# Designing a nanobody against a helix-and-strand site on antibiotic biosynthesis monooxygenase

This site on antibiotic biosynthesis monooxygenase from Alphaproteobacteria poses a mixed chemical problem. Its helices present nonpolar side chains among charges of both signs, while a neighbouring strand offers backbone groups for hydrogen bonding. The binder, a 119-residue nanobody, faces both surfaces at once.

Target sequence: MKRSTFGQINRITTAAGKRDEVFQLVLTGSDKMPGCKSYVVGKDAENEDVIWVSEVWDSPDLQAASLKLPETGAAVEEAMSMIVTFETVATTAPTIAV

Starting nanobody: QVQLAETGGGLVQPGGARTLSCAASESKGLLKRTGWYRQAPGKPRELVAEIKLNDGTKYGDSLKGRFTISRDNAANTVNLQMNNLAPEDTALYYCNAVYIISEGRAEYWGQGTQVTVSS

All structures and outcomes here are computed predictions, untested by experiment. Numbering is sequential along each chain and follows no antibody scheme.

At the start, binder L30 and K32 in CDR1, L53 in CDR2 and I100 in CDR3 gather around the target's helical M80. Binder K52 and D55 form salt bridges with target E77 and K68, respectively, and the CDR1 and CDR3 backbones bond to the target strand. Each round modifies the current lead, and its substitutions carry forward only if the variant replaces that lead.

## 1. I101->R/G104->A

The predicted call on I101->R/G104->A is much weaker binding than the starting design. In the lead's CDR3, I101 makes a backbone hydrogen bond with target F86, and G104 grazes target V84 and T85. The variant cannot be placed reliably, so no new contacts show which substitution is responsible.

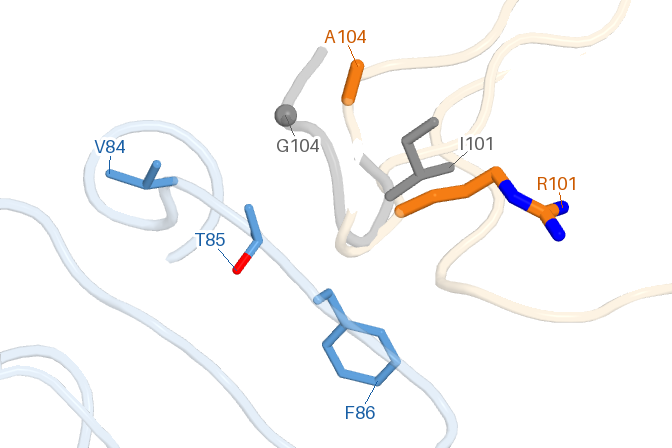
I101->R/G104->A beside target V84, T85 and F86, with old side chains gray, new ones orange and target residues blue. In every panel, a dashed line is a polar contact in that particular model; the text follows the consensus of the predictions, so the two can differ.

## 2. I101->T/A106->R

With I101->T/A106->R in place, the nanobody is expected to bind better, and this variant becomes the current lead. In CDR3, T101 keeps the backbone bond to target F86, while position 106 makes no lasting target contact as either alanine or arginine. Threonine retains isoleucine's branching near the backbone, which generally suits extended chains, but the contacts do not explain the gain.

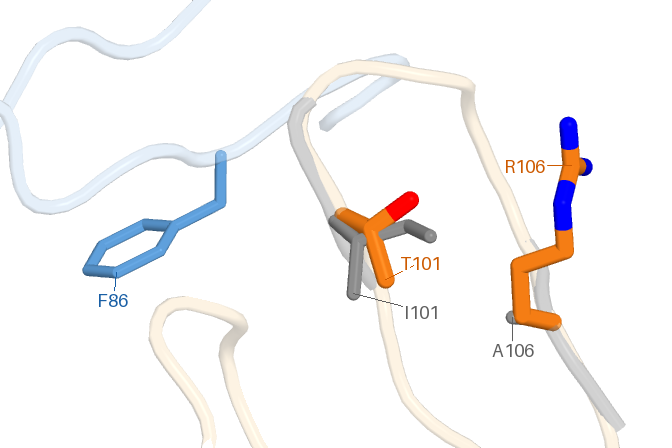
I101->T/A106->R shown with target F86.

## 3. K28->L/I100->H

The K28->L/I100->H variant is predicted to engage the target far less strongly than the current lead. Beforehand, K28 in CDR1 pairs its backbone with target T88, and binder I100 rests against target M80, I83, T85 and F86. Afterwards, no dependable binding mode emerges. A polar imidazole may suit that largely nonpolar patch poorly, though L28 could also contribute.

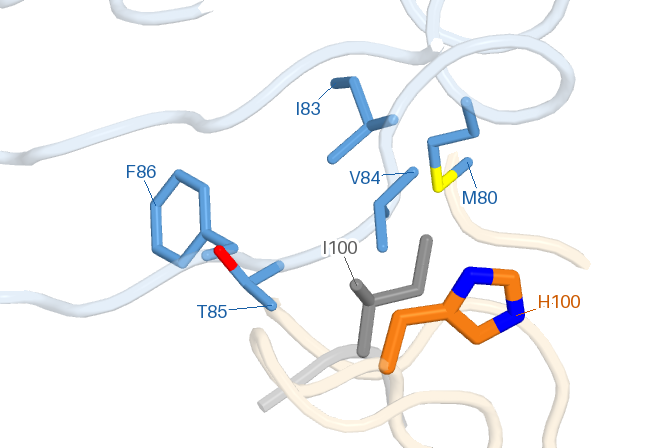
I100->H laid onto the earlier design's pose, with target M80, I83, V84, T85 and F86.

## 4. L31->I/L53->T

According to the prediction, L31->I/L53->T binds worse than the current lead. Position 31 in CDR1 only brushes target M80 with either side chain. Binder L53 spans target L67 and M80, whereas the shorter, more polar threonine keeps only L67. Binder N54 also loses target G73, although binder K28 gains packing against target T88. Thinner nonpolar coverage of the helices is a likely cost.

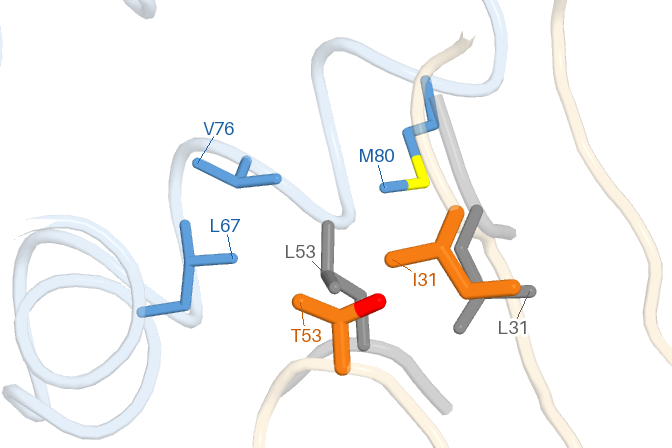
L31->I/L53->T near target L67, V76 and M80.

## 5. K52->R/I100->M

The expectation is that K52->R/I100->M greatly weakens binding. In CDR2, R52 preserves the salt bridge to target E77 but loses lysine's packing against it. Binder M100 keeps target T85 and F86 and picks up V84, giving up M80 and I83. The flexible methionine seems to stop linking helix and strand, although the two substitutions' effects cannot be separated.

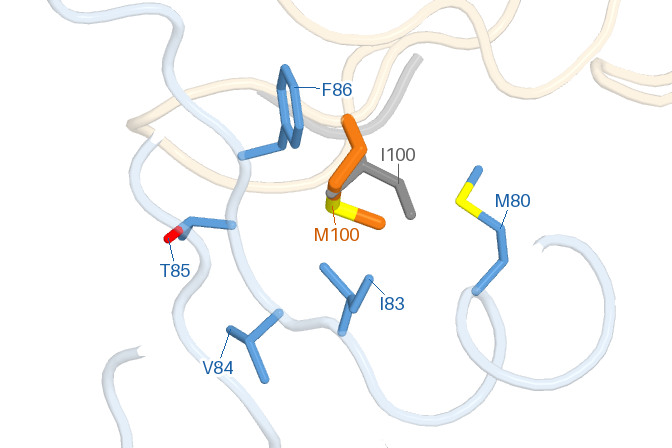
I100->M among target M80, I83, V84, T85 and F86.

## 6. K32->A/L53->W

Predicted affinity after K32->A/L53->W stands below that of the current lead. Binder W53 adds target G73, V76 and E77 to leucine's contacts, but A32 no longer reaches target M80. Binder N54 trades packing on target G73 for a hydrogen bond to E77, binder R105 bonds to the M80 backbone, and binder K52 stops packing against E77. Losing the lysine contacts may outweigh the additions, or tryptophan may be too bulky.

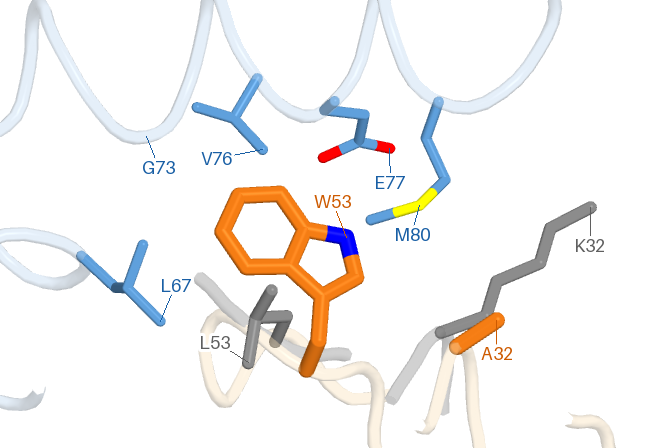
K32->A/L53->W with target L67, G73, V76, E77 and M80.

## 7. I100->L/G104->K

For I100->L/G104->K, the predicted call is sharply reduced binding. The lead's I100 sits between target M80, I83 and the strand, and its G104 lies beside target V84 and T85. The variant has no trustworthy pose. Leucine's different branching may spoil the fit, or lysine may crowd the strand.

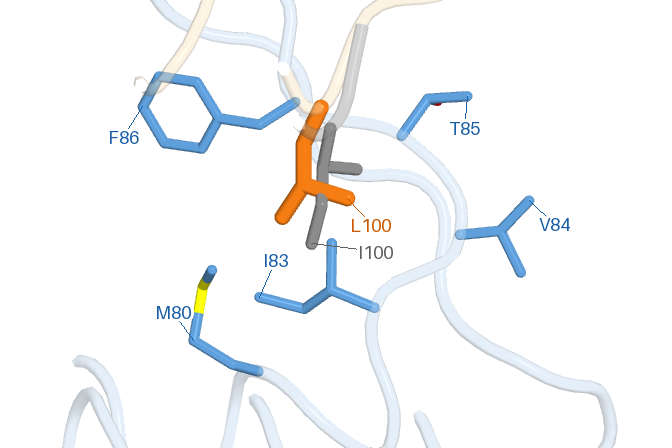
I100->L with target M80, I83, V84, T85 and F86.

## 8. K28->R/S102->N

With K28->R/S102->N in place, modelled binding improves, and both substitutions join the current lead. Binder R28 keeps the backbone hydrogen bond to target T88. In CDR3, N102 bonds to the backbone of target F86 and leans on E87, just as serine does. Both changes preserve the side chain's general character, and the unchanged contacts leave the improvement unexplained.

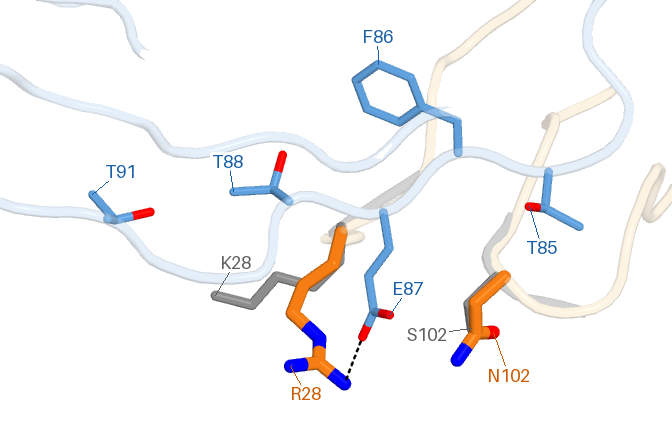
K28->R/S102->N alongside target T85, F86, E87, T88 and T91.

## 9. L30->I

The L30->I variant is predicted to hold the target far more weakly than the current lead does. In CDR1, leucine touches both target M80 and F86, while isoleucine keeps only F86. Binder R28 also loses its backbone bond to target T88, and binder I100 loses F86. Because these side chains are isomers, the likely cause is shape: moving one branch appears to unsettle neighbouring contacts too.

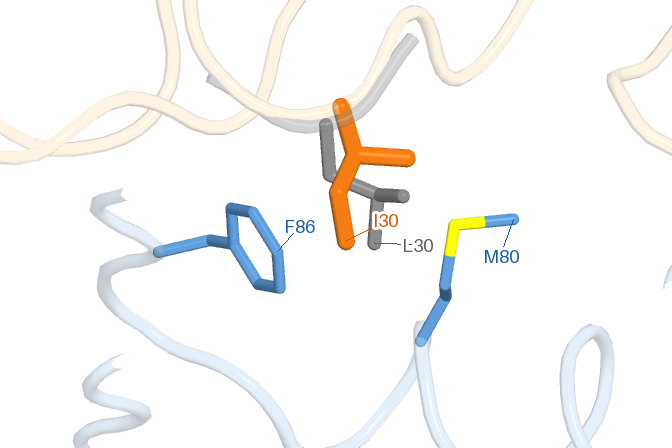
L30->I beside target M80 and F86.

## 10. L53->F

According to the prediction, L53->F binds better than the current lead, which it replaces. The CDR2 phenylalanine retains target L67 and M80 and extends over G73, V76 and E77, while binder N54 gives up G73. A flat ring plausibly suits the helical surface left open by the target's glycine. Tryptophan reaches the same residues in round 6, so that result probably reflects its extra bulk or the accompanying K32->A.

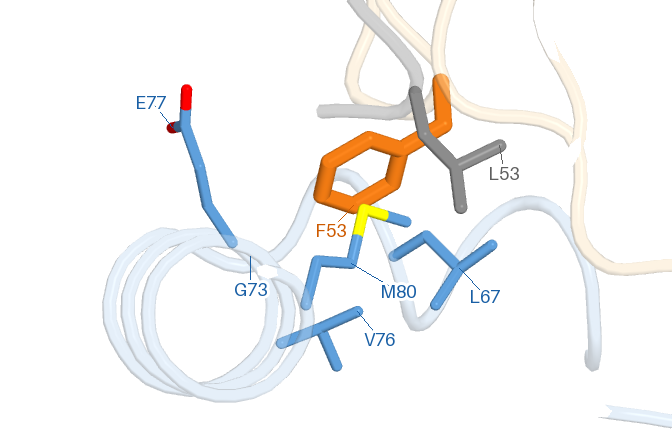
L53->F against target L67, G73, V76, E77 and M80.

## 11. L30->F/F53->M

L30->F/F53->M is expected to weaken binding considerably. Binder F30 keeps target M80 and F86 and adds L67 and V76, but binder M53 holds only L67. Binder R28 also loses a hydrogen bond to the backbone of target T88. A ring supplied from CDR1 apparently cannot stand in for the CDR2 ring, though either substitution could dominate the loss.

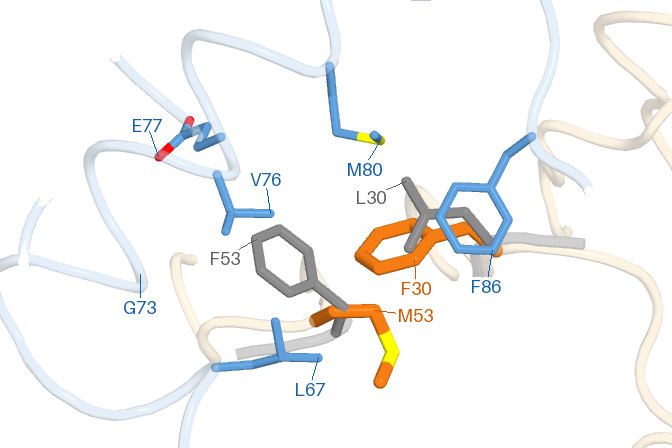
L30->F/F53->M with target L67, G73, V76, E77, M80 and F86.

## 12. K32->R/G104->R

Computed affinity after K32->R/G104->R stands far below that of the current lead. Binder R32 still lies against target M80, and binder R104 packs against target V84, where glycine only skims V84 and T85. These contacts do not account for the drop. One possibility is that CDR3 needs a backbone conformation that glycine adopts most easily.

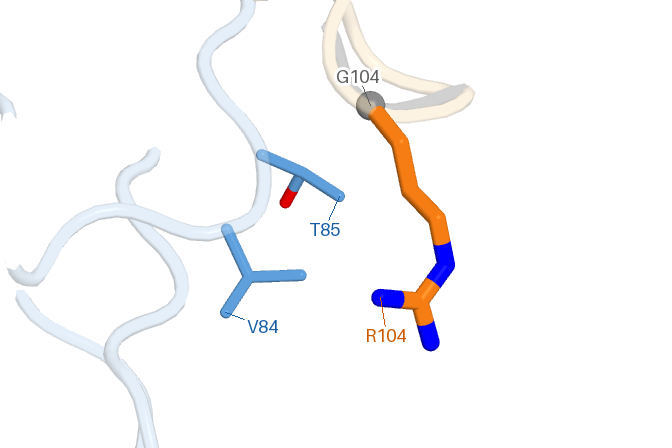
G104->R next to target V84 and T85.

## 13. R28->A/F53->L

The prediction for R28->A/F53->L is a large reduction in binding. Binder R28 makes both a backbone pairing and a further hydrogen bond to the backbone of target T88, whereas alanine has no persistent contact. Binder L53 retreats to target L67 and M80, and binder N54 regains G73. The reversal undoes round 10, and releasing the strand probably adds to the cost.

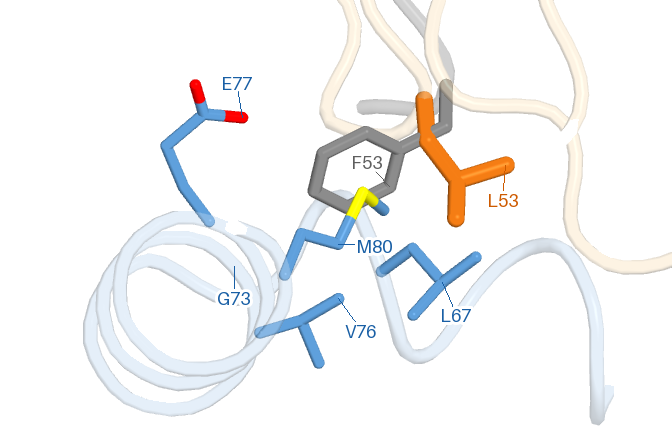
F53->L with target L67, G73, V76, E77 and M80.

## 14. K52->Y/D55->E

With K52->Y/D55->E in place, the nanobody is predicted to bind much worse. Both CDR2 salt bridges disappear, leaving Y52 just brushing target E77 and E55 just brushing target K68. Binder N54 gains target G73 and E77, but binder F53 loses E77 and binder R28 loses its bonds to target T88. Tyrosine removes a charge and glutamate moves one outward, so both charge and reach may matter.

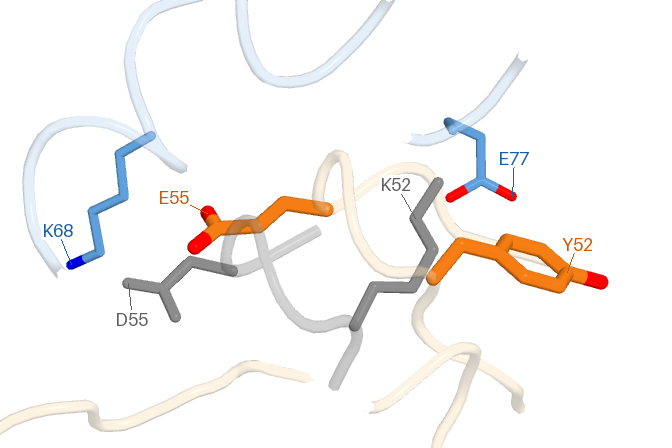
K52->Y/D55->E near target K68 and E77.

## 15. D55->F/I100->V

The D55->F/I100->V variant is modelled as engaging far less strongly than the current lead. Binder F55 still lies against target K68 but cannot form the salt bridge. The shorter V100 keeps target T85 and F86 while losing M80 and I83, as methionine does in round 5. Binder K52 also loses packing against target E77. Either substitution could explain the decline.

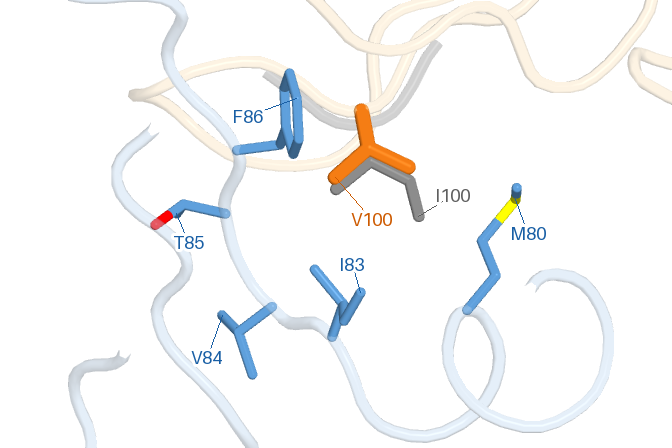
I100->V among target M80, I83, V84, T85 and F86.

## 16. L30->R/G104->Y

According to the prediction, L30->R/G104->Y binds far worse than the current lead, and no reliable complex emerges. Arginine brings a charge to where binder L30 meets the target's nonpolar M80 and F86. Tyrosine adds bulk where binder G104 skirts the strand. Both are plausible liabilities.

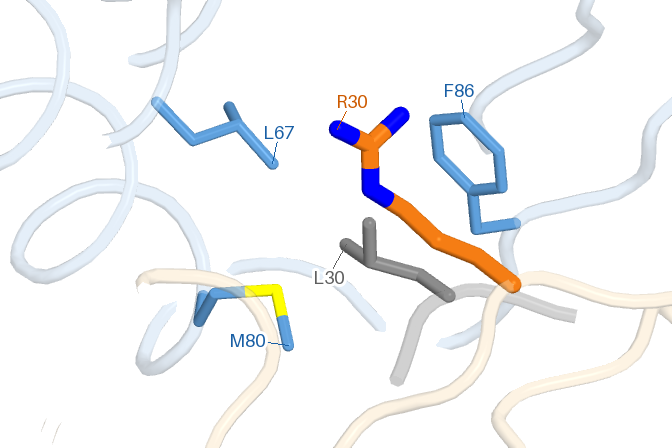
L30->R with target L67, M80 and F86.

## 17. L30->Y/G104->I

The expectation is that L30->Y/G104->I severely weakens binding. The variant's placement is too uncertain to assign contacts. Tyrosine may be too large or polar for leucine's seat on target M80 and F86, and isoleucine may restrict CDR3 near target V84 and T85.

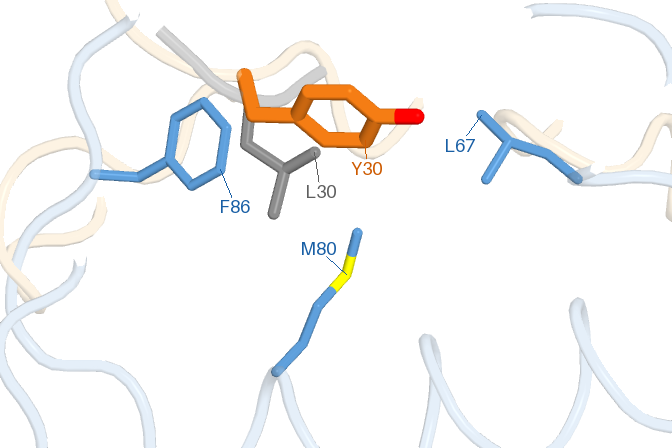
L30->Y laid onto the earlier design's pose, with target L67, M80 and F86.

## 18. N54->T/G104->W

Predicted affinity after N54->T/G104->W falls far below that of the current lead. In the lead's CDR2, N54 only lightly touches target L67, K68, G73 and E77, and the variant finds no convincing pose. Earlier rounds cast suspicion on replacing binder G104 beside the strand, but a cost from threonine cannot be excluded.

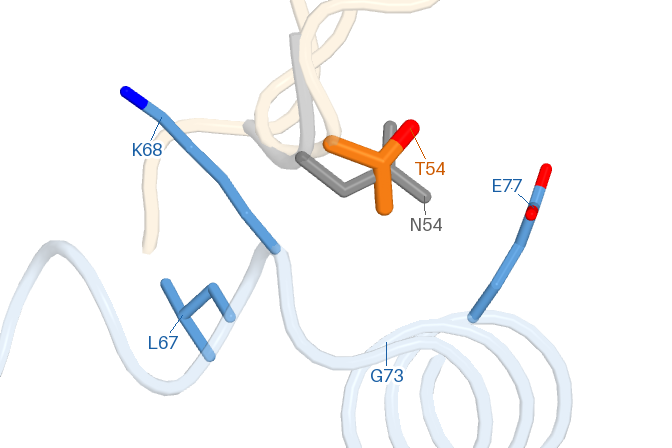
N54->T near target L67, K68, G73 and E77.

## The final design and what the target wants

The best design overall is the round 10 variant, carrying K28->R/L53->F/I101->T/S102->N/A106->R. It is predicted to bind far better than the start, with a confidently modelled interface.

Final nanobody: QVQLAETGGGLVQPGGARTLSCAASESRGLLKRTGWYRQAPGKPRELVAEIKFNDGTKYGDSLKGRFTISRDNAANTVNLQMNNLAPEDTALYYCNAVYITNEGRREYWGQGTQVTVSS

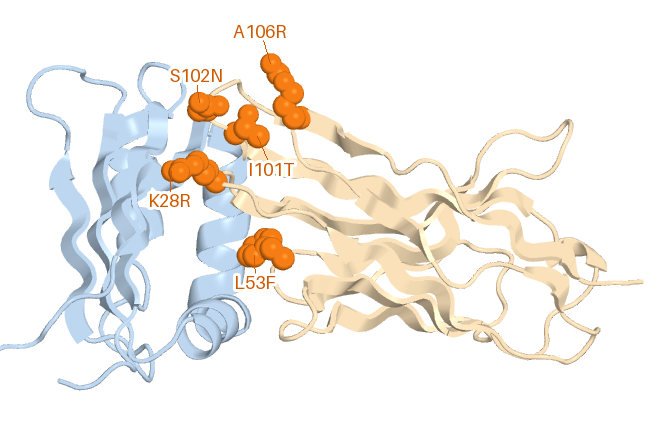
The whole final complex, with the target pale blue, the binder pale orange and side chains that differ from the start as orange spheres.

The predictions favor closely fitted nonpolar packing around target M80. Binder L30 and I100 link it to F86, binder K32 lies against it, and binder F53 covers the adjoining helical surface. Phenylalanine at 53 is the only gain isolated by a single substitution.

Around that core, they favor binder K52 and D55 opposite target E77 and K68, and backbone pairing from binder R28 to target T88 and from binder T101 and N102 to target F86.

They argue against reshaping binder L30, even to isoleucine. On the less direct evidence of paired substitutions, they also disfavor replacing binder I100, shrinking binder residues 28, 32 or 53, breaking the salt bridges, and adding a side chain at binder G104, where every variant tried fares far worse although glycine hardly touches the target.